# Designing against an acid-lined helical site on a tRNA deaminase

The site considered here sets two demands that pull against each other. Its middle is greasy and rewards snug hydrophobic side chains, while its edges are crowded with acidic residues that repel negative charge and attract positive charge. A binder has to bury enough nonpolar surface without placing the wrong charge, or an unpaired polar group, beside it.

The target is tRNA-specific adenosine deaminase, an enzyme that converts adenosine to inosine in tRNA; the chain shown may be one domain of it. The binder is a 74-residue minibinder. Nothing described here has been made or tested in a laboratory: structures and binding effects alike are computed predictions.

Target sequence: MFFNGTEALRGQEASSDPTHKINPKAFSEQDRLFMHAALEEAEKALAHGDVPVGAVIVQKGRIIGRGHNCREADRDVTAHAEILALRDAGASSGGWRLEGAMLYVTLEPCPMCAAAIVQAKLSQVVYGVDDPRLGAAGSLLNLLQFPGFHHDVLIRSGLEAQTCGNLLKAFFEDKR

Starting binder sequence: MDEELEELLDDLVIAGVKKNVRPDDPETKKRYKEVRKKARERLEKLAKEDPELAKEMKKEFLFKSGLFKKEKLQ

In silico complex, binder last:
């Protein structure tokens, strides 16, 4: 593997870290309700043996799209919770631009989903548990705030992280 | 914060996933019911000791209990 530091050209933001981590008191009751909805989506993935990741898209205080991991169910490598939630939101809103909308997702987005989030013009991502291996919202790299995309996404992390993490841990401990 | 109840709620989520992943193993359902009962009992005791904390933790208990099953929790 040769990705060892070639991202030097993607310097961190000079005025802030690449993630906008905030203490738990910064999450509102509404934030918690939306992450709970994402957790309900994540649980649905268990029925078809998919990794339990769930996502909702919120605009103007309302859920406009939902998705959960369906990679196994759909035999589709791109069928991540975020991708399916974005497709659902696009269908319900009548357009692909989701400016002002927010994504709540139980696991940090991977590079594929991070790029899709930027393309959809989302204003913010709230995620639960970090993904140190594939996380593209600050753990492995930060594509959500890559300067060359000409669109920055506000990042908040850690909402319901323990619950989100336990869902994944229990799934992988029993998977054979 | 009540550490015992927090641990029981973590165990509840873990047991709930295992119950749904391996529904053919009767020990998974038995374990889930056991943890849920312990969490409910601890919540009831907490309600007498610290009613405001118990009110907050009851929200999490009801959510996590409902996540894996449609059950009547009062």
């Amino acid at each position: 593997m040769f990705f060892n530091g070639t991202e030097a050209l993607r310097g961190q933001e000079a005025s802030s870290d690449p993630t906008h981590k905030i203490n738990p008191k910064a999450f509102s009751e509404q934030d918690r309700l939306f992450m709970h909805a994402a957790l309900e989506e994540a649980e649905k993935a268990l029925a078809h043996g998919d990794v339990p990741v769930g996502a909702v898209i919120v605009q103007k205080g309302r859920i406009i799209g939902r998705g959960h991991n369906c990679r196994e169910a759909d035999r589709d490598v791109t069928a991540h919770a975020e991708i399916l939630a974005l497709r659902d939101a696009g269908a319900s809103s009548g357009g692909w631009r989701l400016e002002g909308a927010m994504l709540y997702v139980t696991l940090e987005p991977c590079p594929m989903c991070a790029a899709a989030i930027v393309q959809a013009k989302l204003s913010q991502v709230v995620y639960g548990v970090d993904d140190p291996r594939l996380g593209a919202a600050g753990s492995l790299l930060n594509l959500l705030q890559f300067p060359g995309f000409h669109h920055d996404v506000l990042i908040r992390s850690g909402l319901e992280a323990q619950t989100c993490g336990n869902l994944l841990k229990a799934f992988f401990e029993d998977k054979r | 914060m009540d550490e015992e109840l927090e641990e029981l709620l973590d165990d509840l989520v873990i047991a709930g996933v295992k119950k749904n992943v391996r529904p053919d193993d009767p020990e998974t359902k038995k374990r889930y019911k056991e943890v849920r009962k312990k969490a409910r009992e601890r919540l009831e005791k907490l309600a007498k000791e610290d009613p405001e904390l118990a009110k907050e933790m009851k929200k999490e208990f009801l959510f996590k209990s409902g996540l894996f099953k449609k059950e009547k929790l009062q």

On the target, Leu39, Leu46, Leu167, Ala170 and Phe171 form the greasy part of the site. Around them sit the acids Glu40, Glu43, Glu160, Glu173 and Asp174, along with the polar residues His36, Gln162, Thr163 and Asn166. The binder meets this surface with helix 1, the loop after it, and helix 3. Helix 2 makes no steady contact with the target. Each round below changes the incumbent, meaning the best design so far.

## The polar and charged edge: binder positions 60, 20 and 10

The first round changes Glu60 to Gln, on helix 3. The calculation disfavors it, and the starting design remains the incumbent. Binder Glu60 lies close to target Glu160, a pairing of like charges, so a neutral side chain might be expected to help. The new residue does not settle into a reliable modelled position, and the contacts do not explain the result.

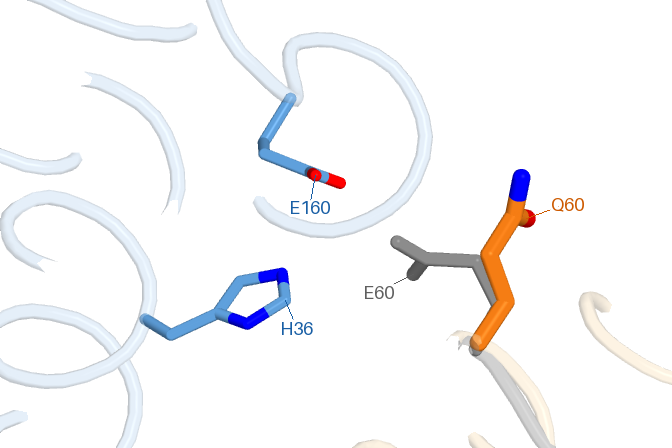
Glu60 to Gln laid onto the earlier design's pose, with the old side chain in gray, the new one in orange, and target His36 and Glu160 in blue. In every panel, a dashed line is a polar contact in that particular model; only those that persist from model to model count as bonds in the text.

The next round pairs Asn20 to Glu, on helix 1, with Glu60 to Asn. Computed binding goes down, and neither change is kept. In the incumbent, binder Asn20 hydrogen-bonds to target Glu43. Glutamate would set a second negative charge against that acid, so repulsion is a plausible reason. Because position 60 changes too, the loss cannot be assigned to either residue.

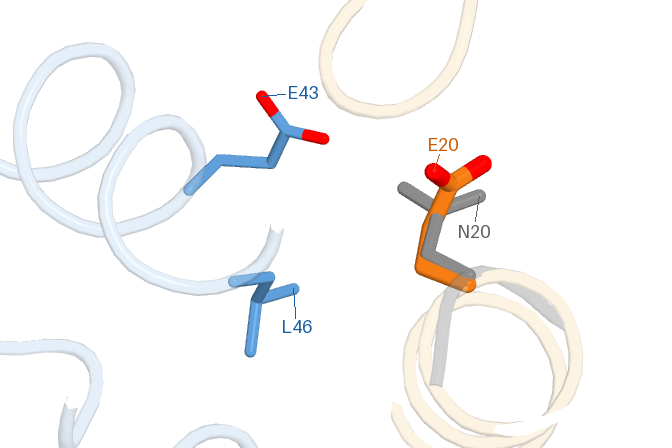
Asn20 to Glu laid onto the earlier design's pose, with target Glu43 and Leu46.

Asp10 to Tyr, near the start of helix 1, is tried alone. It underperforms the incumbent in silico and is dropped. Binder Asp10 hydrogen-bonds to target Asn166 and rests against Gln162. Tyrosine is much bulkier and has no charge, which probably suits this polar corner less well, though its modelled placement is too uncertain to show new contacts.

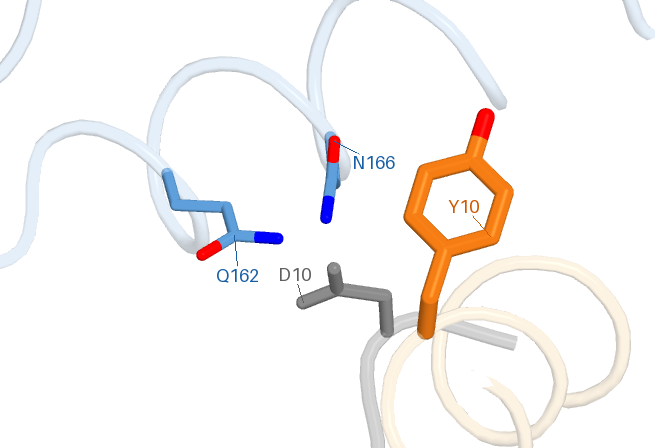
Asp10 to Tyr, with target Gln162 and Asn166.

## Along the acids: binder positions 18, 67, 68 and 22

This round combines Lys18 to Asp, on helix 1, with Leu67 to Glu, on helix 3. The modelled interaction gets weaker, so the incumbent stands. Binder Lys18 lies against target Asp174, and Leu67 covers Glu40 and Glu43. Both changes bring negative charge toward target acids, so repulsion likely contributes, but the round cannot say which matters more.

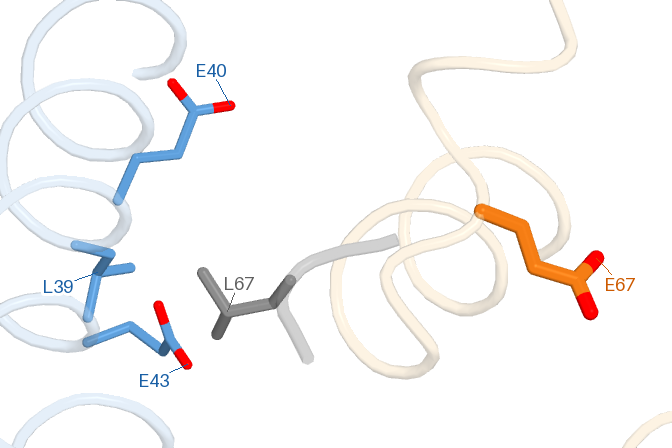
Leu67 to Glu laid onto the earlier design's pose, with target Leu39, Glu40 and Glu43.

Phe68 to Tyr, one position further along helix 3, comes as a single change. It is disfavored by the calculation, and phenylalanine stays. Binder Phe68 sits against target Leu167 and Glu43. Tyrosine keeps the ring but adds a polar hydroxyl, which may be unwelcome beside the leucine. No dependable new contact can be read from the model.

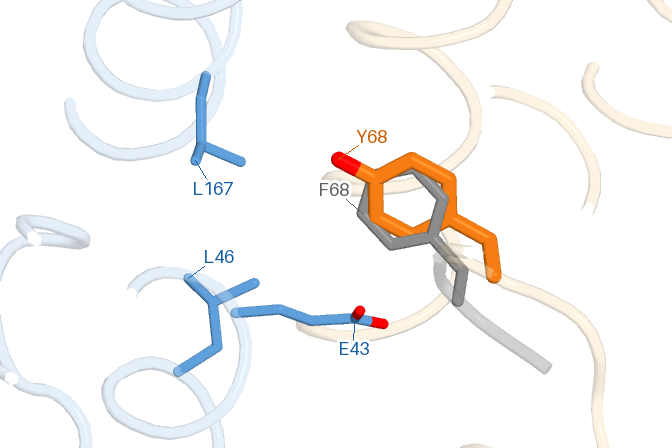
Phe68 to Tyr, with target Glu43, Leu46 and Leu167.

Two changes then arrive together: Lys18 to Gln, and Arg22 to Tyr in the loop after helix 1. The pair underperforms in silico, and the incumbent is unchanged. Binder Lys18 rests on target Asp174, while Arg22 hydrogen-bonds to that residue's backbone. Each change removes a positive charge near an acid, which is a reasonable explanation for the drop, but the two effects are not separated.

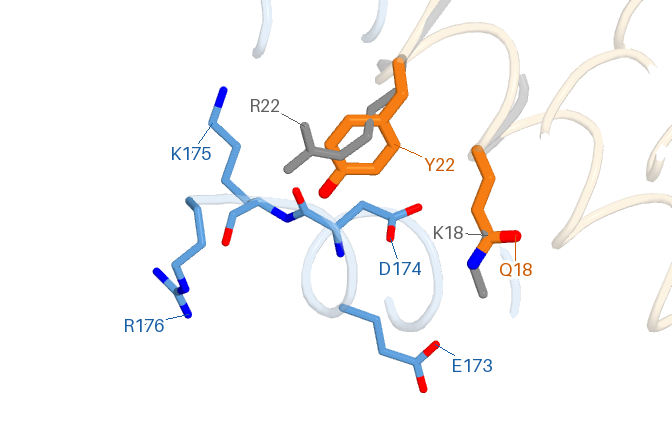
Lys18 to Gln and Arg22 to Tyr laid onto the earlier design's pose, with target Glu173, Asp174, Lys175 and Arg176.

## The greasy center: binder positions 21, 63, 14 and 17

Here Val21 to Ile, on helix 1, is joined by Thr28 to Ser, on helix 2. Computed binding goes up, and both changes carry forward into a new incumbent. Binder Val21 touches only target Asp174; Ile21 also reaches Leu46 and Phe171, while nearby Val17 gives up its contact with Phe171. The larger nonpolar side chain plausibly helps by covering more greasy surface. Residue 28 makes no steady target contact before or after, but since the changes come together, its share remains unknown.

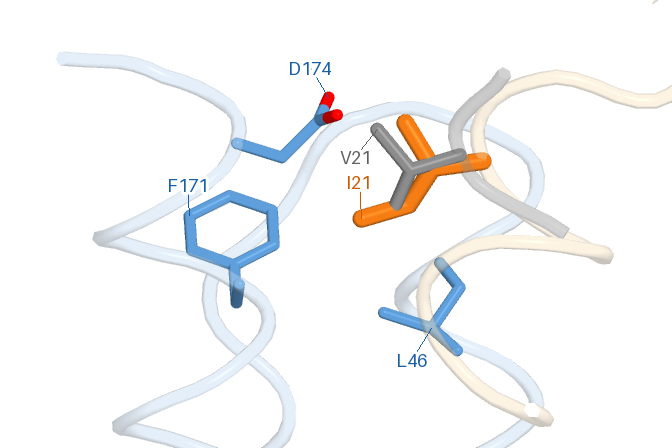
Val21 to Ile, with target Leu46, Phe171 and Asp174.

Phe63 to Leu, on helix 3, is the sole change in the following round. It is strongly disfavored by the calculation, and the incumbent keeps its phenylalanine. Binder Phe63 packs against target His36, Leu39 and Glu40. Leucine is still nonpolar but smaller and without a ring, so it probably fills this spot poorly.

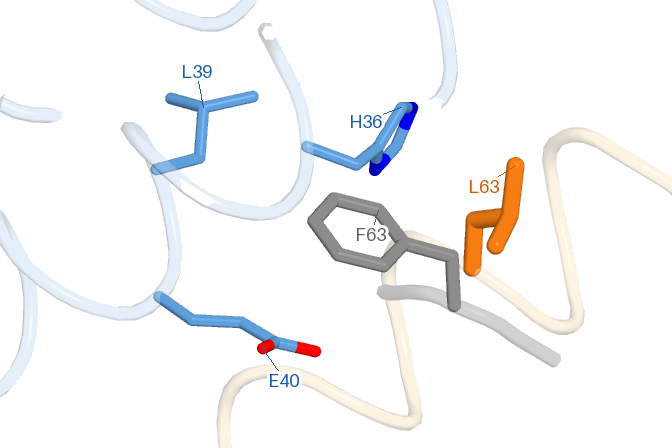
Phe63 to Leu, with target His36, Leu39 and Glu40.

Next come Ile14 to Arg and Val17 to Ile, both on helix 1. The modelled interaction becomes far weaker, and neither is adopted. Binder Ile14 packs on target Asn166 and Ala170; Val17 packs on Leu46, Leu167 and Ala170. A long, charged arginine seems a poor match for the nonpolar surface at Ala170. Still, the extra bulk at position 17 could also matter, and this round cannot tell them apart.

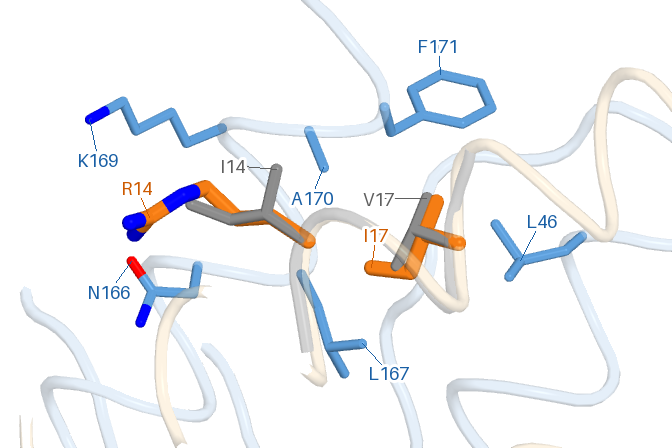
Val17 to Ile and Ile14 to Arg laid onto the earlier design's pose, with target Leu46, Asn166, Leu167, Lys169, Ala170 and Phe171.

The same helix then receives Gly16 to Ala and Ile21 to Arg. Predicted binding falls sharply, and the incumbent holds. Binder Gly16 has no steady target contact, whereas Ile21 covers target Leu46, Phe171 and Asp174. Arginine might be drawn to the aspartate, but it gives up a nonpolar side chain beside Leu46 and Phe171, which may cost more. The glycine change leaves some doubt.

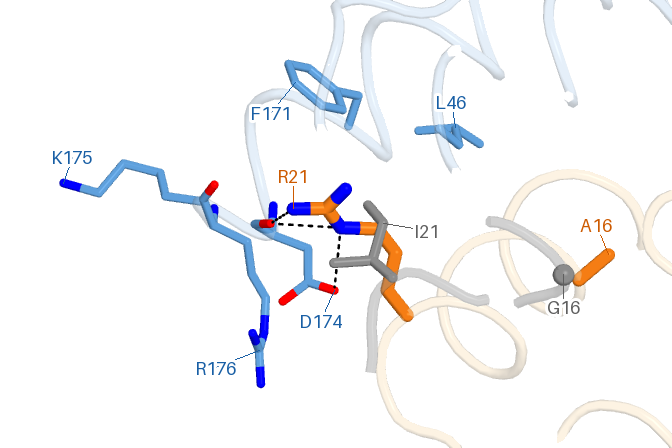
Ile21 to Arg and Gly16 to Ala, with target Leu46, Phe171, Asp174, Lys175 and Arg176.

## The loop after helix 1 and the flanking charge: binder positions 24 and 18

Asp24 to Asn, in the loop after helix 1, stands alone. It outperforms the incumbent in silico and becomes part of the new one. Neither the aspartate nor the asparagine makes a steady target contact. The change removes a negative charge, but the contacts do not show why that helps.

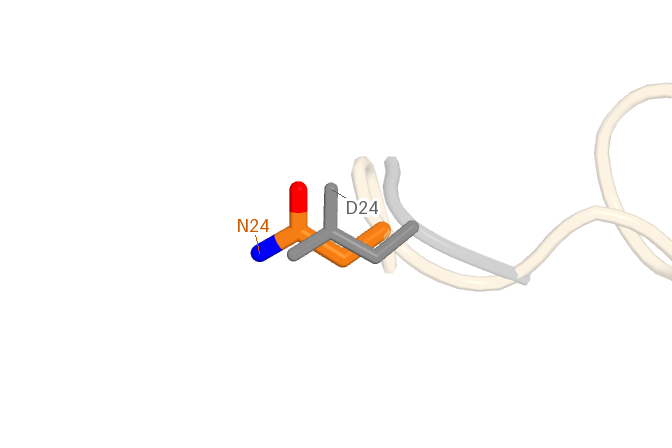
Asp24 to Asn, with no target residue close enough to be drawn.

Position 18 returns with Lys18 to Met, paired with Glu71 to Asp in the loop after helix 3. The calculation disfavors the pair by a wide margin, and lysine stays. In this incumbent, binder Lys18 forms a salt bridge with target Glu173. Methionine instead packs on Ala170 and Asp174, so the lost charge pairing is a likely cause. Residue 71 has no steady target contact in either form, yet its effect is not isolated.

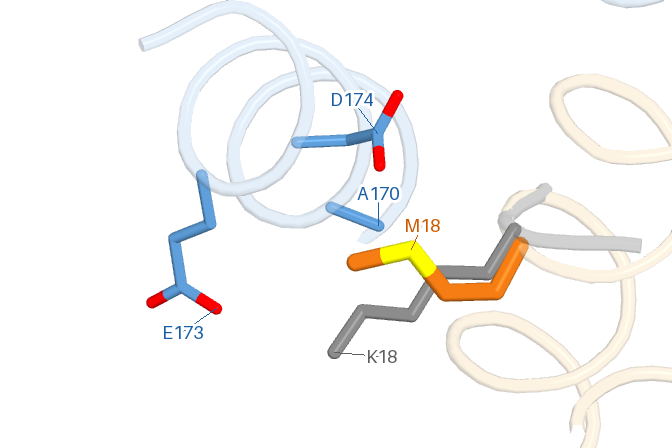
Lys18 to Met, with target Ala170, Glu173 and Asp174.

## The aromatic anchor revisited: binder position 63

Phe63 to Tyr, again on helix 3, is a single change. Computed binding drops heavily, and the incumbent is retained. Binder Tyr63 still packs on target His36 and Leu39 and gains a hydrogen bond to the His36 backbone, but loses the contact with Glu40. The gained bond evidently does not compensate in the prediction; the added polar hydroxyl may simply fit this pocket worse than a plain ring.

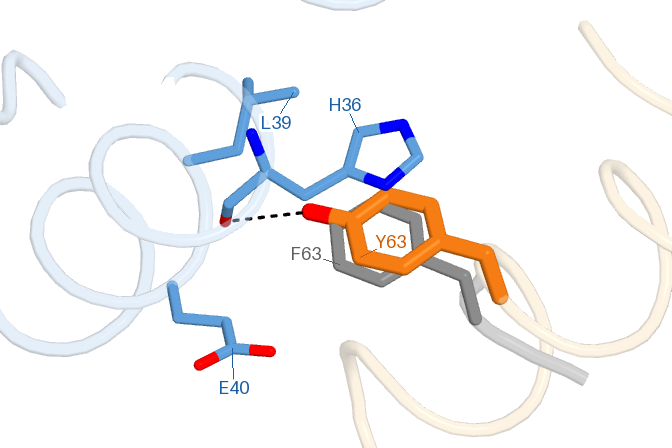
Phe63 to Tyr, with target His36, Leu39 and Glu40.

## Away from the contact surface: binder helix 2 and the loop after helix 3

This round joins Tyr32 to Phe, on helix 2, with Lys69 to Glu, in the loop after helix 3. The calculation favors the pair, and both enter the incumbent. Neither position has a steady target contact before or after. The contacts therefore offer no explanation, and the gain cannot be divided between the two.

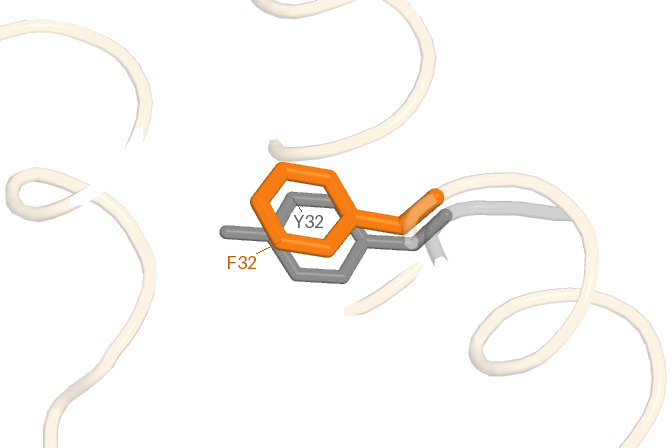
Tyr32 to Phe, with no target residue close enough to be drawn.

Lys37 to Glu and Ala47 to Glu, both on helix 2, are tried together. The predicted binding is essentially level with the incumbent, which stays in place. Both positions lack steady target contacts in either form, consistent with added negative charge here having little net effect.

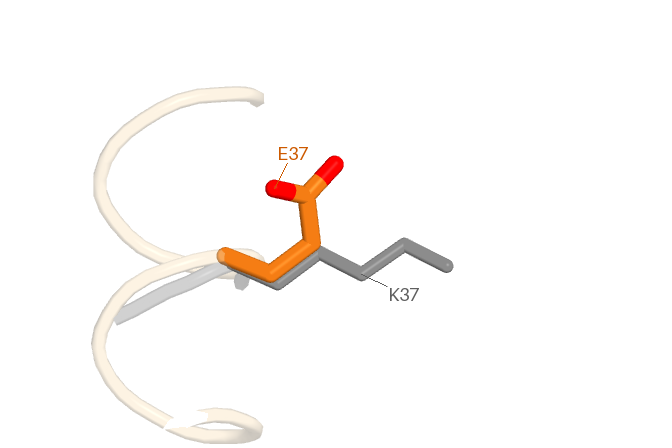
Lys37 to Glu, with no target residue close enough to be drawn.

## The center and edge together: binder positions 21 and 60

Ile21 to Arg now appears alongside Glu60 to Leu. The pair is heavily disfavored in silico, and neither is carried forward. Binder Ile21 packs on target Phe171 and Asp174, while Glu60 remains near Glu160. As before, replacing a nonpolar side chain with a charged one beside Phe171 is a plausible cause, but the change at position 60 keeps the attribution open.

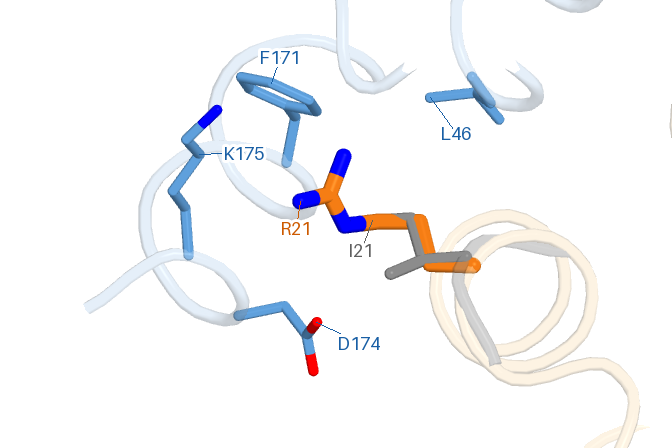
Ile21 to Arg laid onto the earlier design's pose, with target Leu46, Phe171, Asp174 and Lys175.

## The design that stands, and what this site wants

The overall best is the incumbent left by the round that introduced Phe32 and Glu69. It differs from the start by Val21 to Ile, Asp24 to Asn, Thr28 to Ser, Tyr32 to Phe and Lys69 to Glu, and its predicted binding is far better than the starting design's.

Final binder sequence: MDEELEELLDDLVIAGVKKNIRPNDPESKKRFKEVRKKARERLEKLAKEDPELAKEMKKEFLFKSGLFEKEKLQ

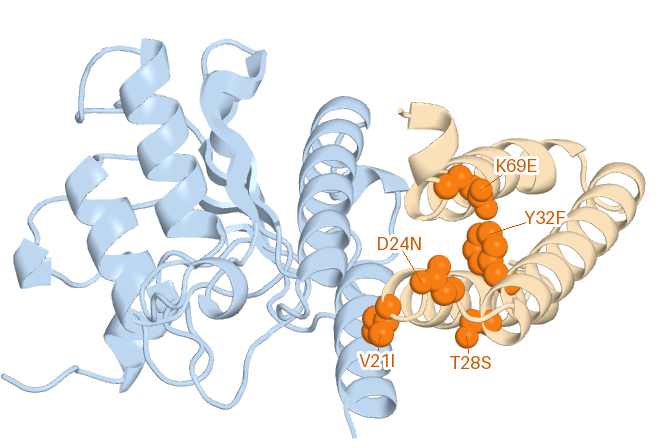
The whole final complex, with the target in pale blue, the binder in pale orange, and the side chains that differ from the start as orange spheres.

The predictions favor a nonpolar core on binder helix 1. Val13, Ile14, Val17 and Ile21 cover the target's Leu46, Leu167, Ala170 and Phe171. Isoleucine at position 21 looks better than valine, and arginine there sits in two heavily disfavored pairs, though it is never tested alone. Arginine at 14 and isoleucine at 17 fail only as a pair, so neither is settled.

On helix 3, the clearest lesson is Phe63: both a smaller leucine and a hydroxyl-bearing tyrosine, each tried alone, are strongly disfavored. Phe68 likewise favors a plain ring over tyrosine. Leu67 covers Glu40 and Glu43, where an added acid is best avoided, although that evidence comes from a paired change.

At the edges, the predictions favor keeping Asp10 beside Gln162 and Asn166, and Asn20 beside Glu43, with the case for Asn20 less certain. Positive charge suits the neighborhood of Glu173 and Asp174: every replacement of Lys18 lowers predicted binding, always with a companion change, and Arg22 forms a salt bridge with Asp174 in the final model. Lys64, never varied, hydrogen-bonds to Thr163. Glu60 is the caution against reasoning from charge alone, since neutral glutamine is disfavored there despite nearby Glu160.

Finally, positions without target contact still deserve attention. Asn24 helps on its own in the calculation, and Phe32 with Glu69 helps as a pair, for reasons the contacts do not reveal.